# Side-chain changes in a minibinder against a BrnT family toxin

The target is a bacterial BrnT family toxin.

Target sequence: MFKFEWDDQKAASNLRKHGVSFDEAVSVFGDAMALTFADTDHTEVEDRSRTYGMSNKARLLVVIHTERRNGTRIISARKATRYEKGIYKNG

Starting minibinder: QKELSEEEYKKLEELAEKITKAIEKGDLKEFKKYFKLALEIVKGNELSKIYFRHKYKNKFRKKFGTEELREIFAQ

The two are predicted to dock like this:
Amino acid sequence: MFKFEWDDQKAASNLRKHGVSFDEAVSVFGDAMALTFADTDHTEVEDRSRTYGMSNKARLLVVIHTERRNGTRIISARKATRYEKGIYKNG
Amino acid sequence: QKELSEEEYKKLEELAEKITKAIEKGDLKEFKKYFKLALEIVKGNELSKIYFRHKYKNKFRKKFGTEELREIFAQ
């Protein structure tokens, strides 16, 4: 525990679909200025969070994750849209 | 990456609670003490270091503000 985790099949699918590895997604959480919000769009699933932050490849990402007891599970990651870049700059 | 022992996990759970309580009390000195101890335990595991910096970021920012956050959570 006390680390990031994910499903390897989801990580592979995310890389194919969005061009973002989950290793890169984890680097977003090292951004001191990253912003994390509750992601309340789907209440039938575990509580999900959404984080906007700069990756180690200098890309602004949106990372969907759940918070576990003393851990974080990565669900998906993608590049931020132009609108979402405004969220990061103004937050 | 170094795997954590069961004893290290137990210490981290205790520290995690103390860190949260320090933030809630607004006690920056206690936060820094316990946060440094937790980071020392996980220093051999980069993912765990990133996790601990992530875990407290929102609560810390809300209590102490962005300027303090930048100084303490800088990479």

Every structure, gain and loss described here is a computational estimate, not a measurement.

Mutant 1. H54L makes predicted binding much weaker than that of the starting design, which serves as the first template. In binder helix 3, H54 rests against target F4 and F29 and hydrogen-bonds to target E67. The mutant cannot be placed reliably on the target. Leucine suits aromatic neighbours but cannot form that hydrogen bond, which may account for the loss.

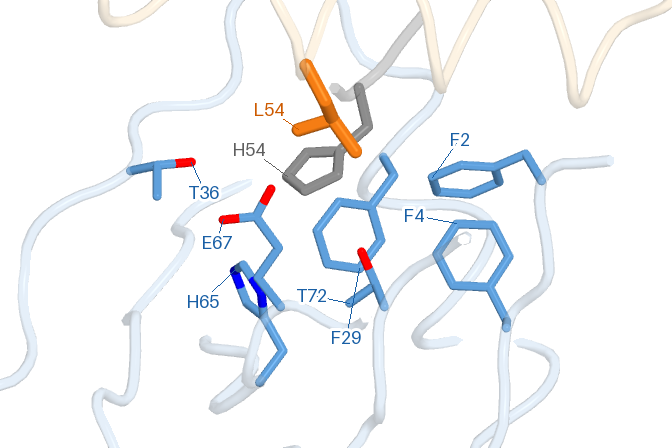
H54L among target F2, F4, F29, T36, H65, E67 and T72, with the old side chain gray, the new one orange and target residues blue. These views use one predicted model apiece and draw its polar contacts as dashes; some don't hold up in repeat predictions, and the text doesn't count them.

Mutant 2. E13Q ranks far lower than the template. E13, in binder helix 1, contacts target F2 and forms a salt bridge with target R69, whereas the mutant's binding mode is uncertain. Glutamine has nearly the same shape as glutamate, so the missing negative charge is a likely cause.

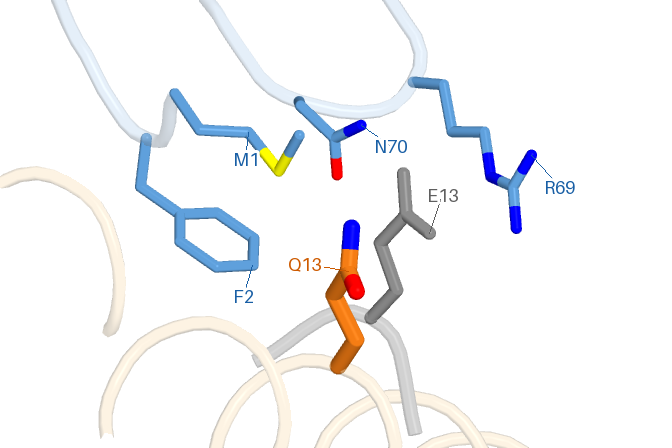
E13Q with target M1, F2, R69 and N70.

Mutant 3. K55Y is strongly disfavored by the calculation. Binder K55, in helix 3, only grazes target N70, and there is no dependable model of the mutant complex. The contacts do not explain so large an effect.

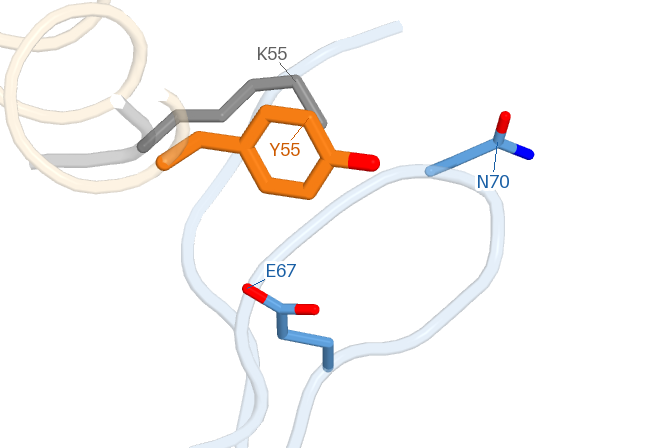
K55Y beside target E67 and N70.

Mutant 4. Y9V/S48A/I50L gives a large predicted loss. In the template, binder Y9 lies against target M1 and F2, S48 hydrogen-bonds to the F2 backbone, and I50 fits against the target's hydrophobic F4, V26 and F29. The changes remove a ring and a hydroxyl and move a side-chain branch. The resulting pose is uncertain, and no single change can be blamed.

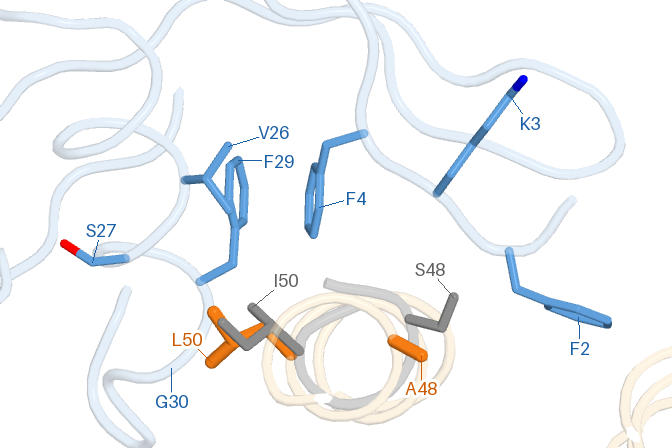
I50L and S48A near target F2, K3, F4, V26 and F29.

Mutant 5. With E3W/L12A/I50E, predicted binding is much weaker. Binder E3 is a loop residue without a persistent target contact, while L12 in helix 1 touches target F2. No reliable complex emerges. Shortening L12 and putting a charge into the hydrophobic site of I50 could both be costly, but their effects are not separated.

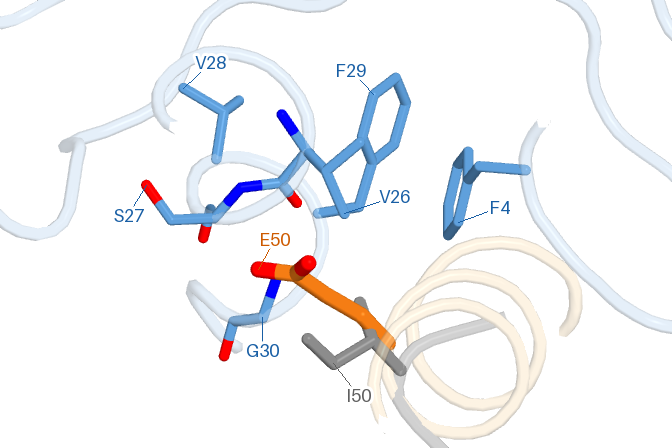
I50E laid onto the template's pose, near target F4, V26, F29 and G30.

Mutant 6. F52K ranks far lower. Binder F52, in helix 3, joins Y9 and L12 around the ring of target F2. The lysine mutant has no well-defined placement, plausibly because a charged side chain fits poorly into this nonpolar cluster.

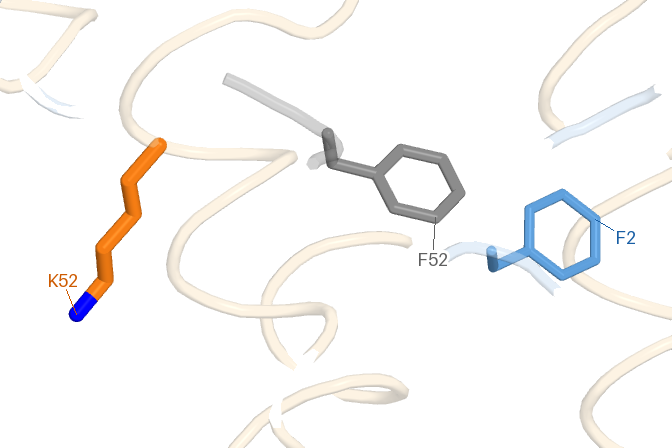
F52K laid onto the template's pose, beside target F2.

Mutant 7. N58L is disfavored by the calculation. The amide of binder N58, in helix 3, hydrogen-bonds to the backbone of target T36. Leucine is similar in size but has no polar group to offer, a possible reason for the loss, although its own contacts cannot be read with confidence.

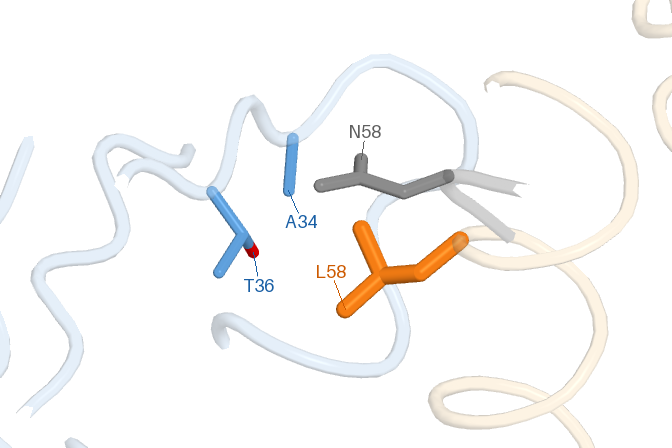
N58L laid onto the template's pose, with target A34 and T36.

Mutant 8. L47E makes predicted binding stronger, and this mutant becomes the template. Binder L47, in helix 3, only brushes target K3, F4 and V26. E47 lies against K3 and F4 and hydrogen-bonds to the F4 backbone, and binder H54 gains packing against target E67. The gain probably comes from turning a loose hydrophobic contact into a specific polar one.

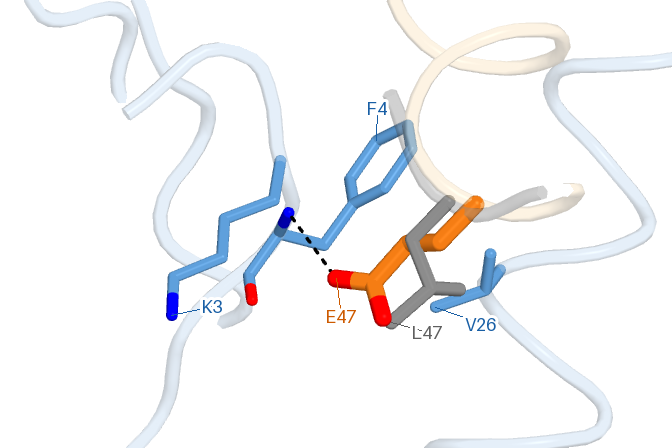
L47E with target K3, F4 and V26.

Mutant 9. F73D produces a large predicted loss against the new template. Binder F73, in helix 4, covers target A32, and the mutant cannot be positioned with confidence. A short, charged aspartate is presumably a poor cover for a methyl group, and it may also unsettle the binder's helix.

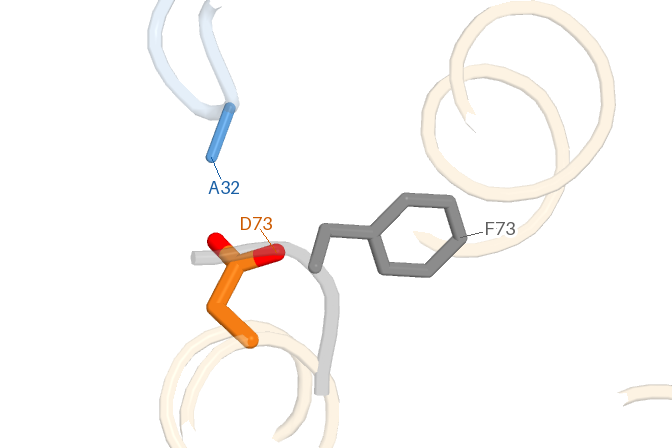
F73D laid onto the template's pose, beside target A32.

Mutant 10. L12F/N58L/T66M ranks far lower. It enlarges a binder side chain next to target F2, removes the amide that bonds to target T36, and lengthens a loop residue that skims target M33. The modelled complex is too uncertain to show how much each change contributes.

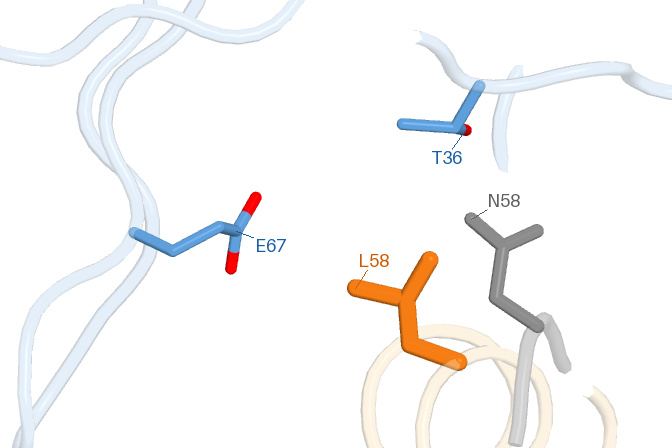
The N58L change of the triple mutant, with target T36 and E67.

Mutant 11. N58L alone, now on the template carrying E47, is strongly disfavored by the calculation. Binder L58 contacts target T36 and E67 but makes no hydrogen bond to the T36 backbone. Binder K55 gains a salt bridge to target E67 and a bond to the target R68 backbone, and binder I50 exchanges target V26 for G30. Meanwhile binder E47 and S48 lose their bonds to the backbone of target F4 and F2. The interface appears to shift, and the new contacts seem not to repay those lost.

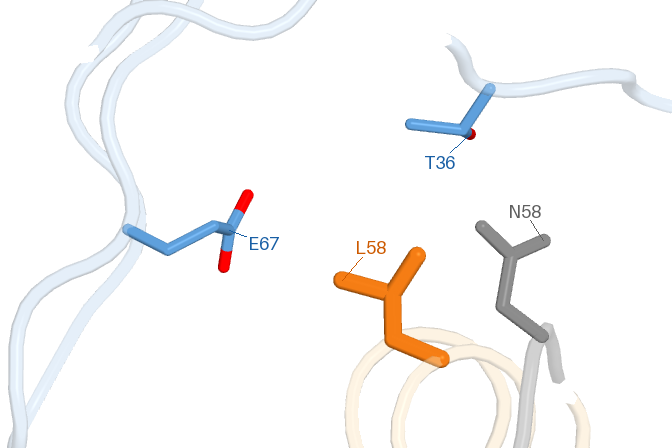
N58L with target T36 and E67.

Mutant 12. S48A/K57R/N58Q gives a predicted gain, and all three changes enter the template. Binder A48 gives up serine's hydrogen bond and hardly reaches target F2. R57 keeps lysine's bonds to the backbone of target F29 and D31 and extends its packing from target A32 to A34. Q58 leans on target T36 without the former bond. Elsewhere, binder I50 reaches target G30, binder R61 contacts target L35 and bonds to the G91 backbone, and binder E13 leaves target F2. Broader contact along helix 3 may outweigh the lost bonds, but no one change can take the credit.

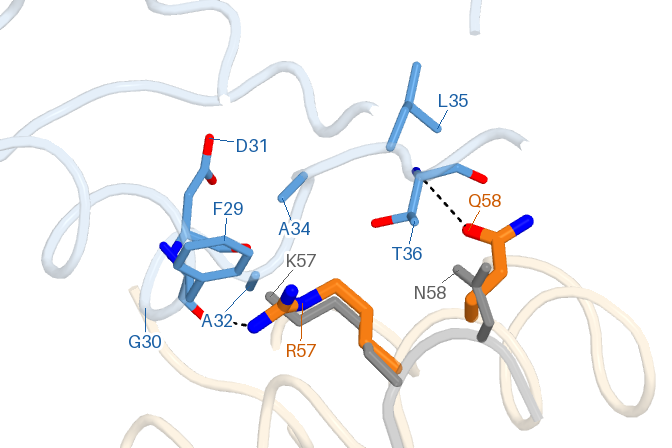
K57R and N58Q along target F29 through T36.

Mutant 13. With H54M, predicted binding is much weaker. In the template, H54 contacts target F29 and E67 and hydrogen-bonds to the latter; the mutant's placement is unresolved. Methionine, like leucine, offers nonpolar bulk but no hydrogen-bond donor, which suggests that this site depends on histidine's polar ring.

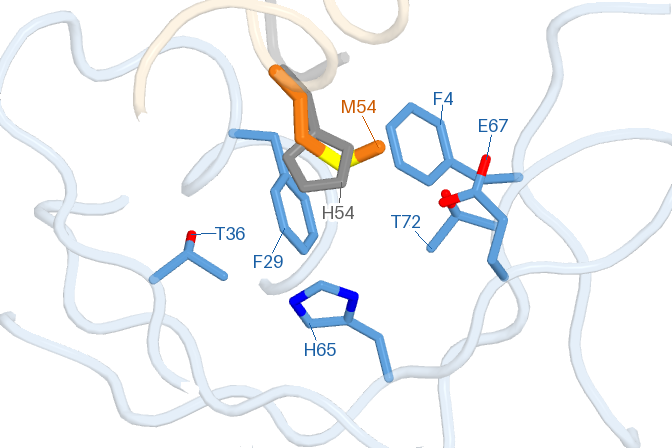
H54M among target F4, F29, T36, H65, E67 and T72.

Mutant 14. Q58F ranks far lower. Binder Q58 sits against target T36, and the phenylalanine mutant yields no trustworthy complex. Together with the leucine results, this suggests that the target backbone here is better matched by an amide than by a hydrophobic side chain.

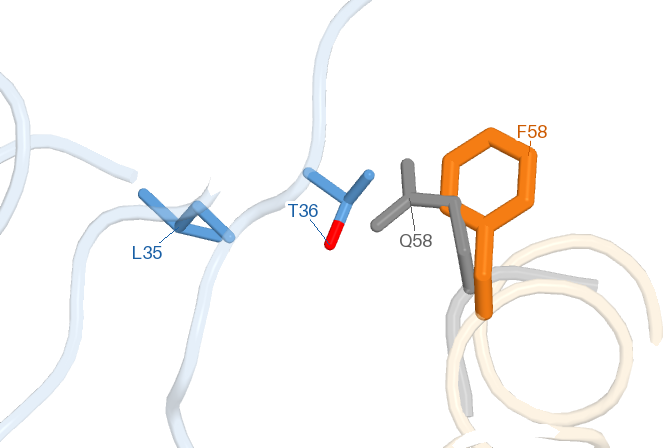
Q58F beside target L35 and T36.

Mutant 15. I50R/Y51L/R61K brings a large predicted loss. Binder I50 occupies the patch formed by target F4, V26, F29 and G30, where arginine would introduce a charge. Binder Y51 contacts target F2, F4, N70 and G71 and bonds to the G71 backbone, which a leucine side chain cannot do. Lysine may not reproduce the bond from binder R61 to target G91. Any of these could contribute, and the mutant's geometry is uncertain.

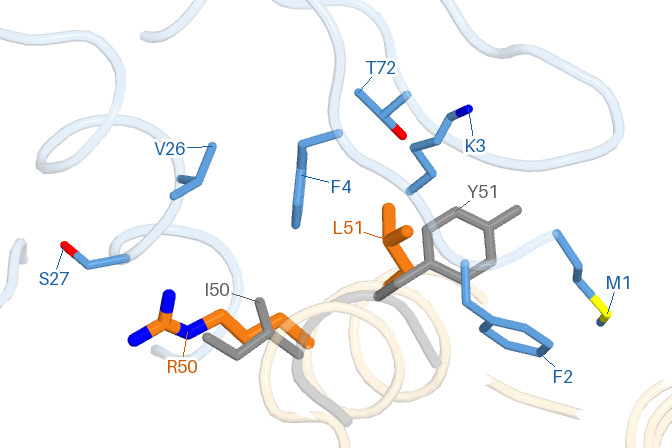
Y51L and I50R near target F2, K3, F4, V26 and T72.

Mutant 16. F52L is favored by the calculation and is carried into the template. Binder L52 keeps the contact with target F2, and L4, in the binder's opening loop, now meets the same ring. Unlike lysine, leucine preserves the nonpolar cluster, and being smaller than phenylalanine it may leave room for L4.

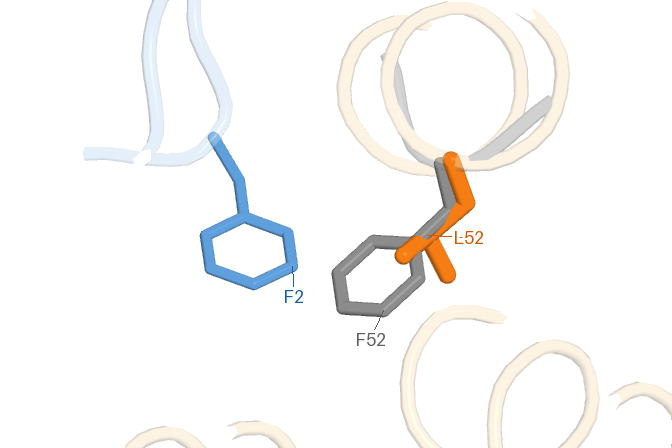
F52L beside target F2.

Mutant 17. E13Q, on the template carrying L52, ranks lower. Here binder E13 has no salt bridge and only grazes target N70. Q13 makes marginal contact with target M1 and N70, and binder I50 loses target G30. The negative charge may help at longer range, but the direct contacts explain little.

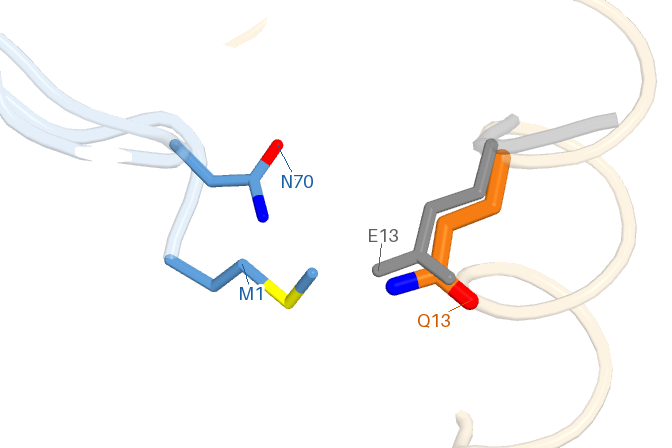
E13Q with target M1 and N70.

The best design is mutant 16, which carries L47E/S48A/F52L/K57R/N58Q. It ranks far higher than the starting design, and its interface is predicted with confidence.

Final sequence: QKELSEEEYKKLEELAEKITKAIEKGDLKEFKKYFKLALEIVKGNEEAKIYLRHKYRQKFRKKFGTEELREIFAQ

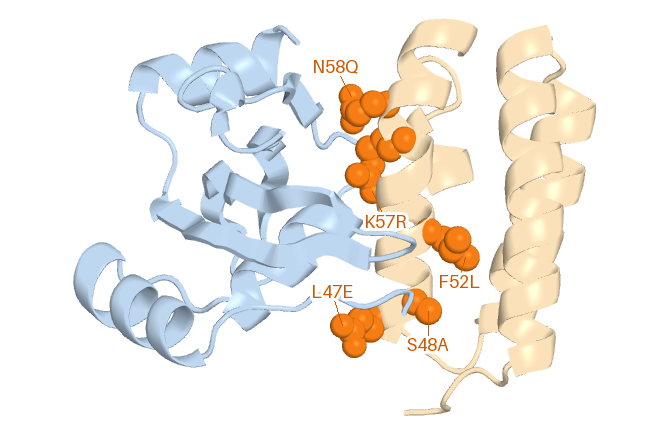
The final complex, with the target pale blue, the binder pale orange and side chains that differ from the start as orange spheres.

The predictions favor a binder whose helix 3 combines hydrophobic packing with hydrogen bonds to the target backbone. Binder L4, Y9, L12, Y51 and L52 surround target F2, with leucine preferred over phenylalanine at 52. Binder I50 covers the patch around target F4, V26 and F29, while L69, R70 and F73 in helix 4 cover target A32 and M33. Positions 9, 12, 50, 51 and 61 are changed only in combination, so their individual needs are less certain.

Among the polar positions, the calculation favors glutamate at binder 47, bonded to the target F4 backbone, histidine at 54, bonded to target E67, and a retained glutamate at 13. Arginine at 57 and glutamine at 58 are favored as a set with A48. In the final model, R57 bonds to the backbone of target F29 and D31, and Q58 to that of target A34. The predictions argue against hydrophobic replacements at binder 54 and 58, tyrosine at 55, and charged residues at the nonpolar contacts, such as lysine at 52 or aspartate at 73.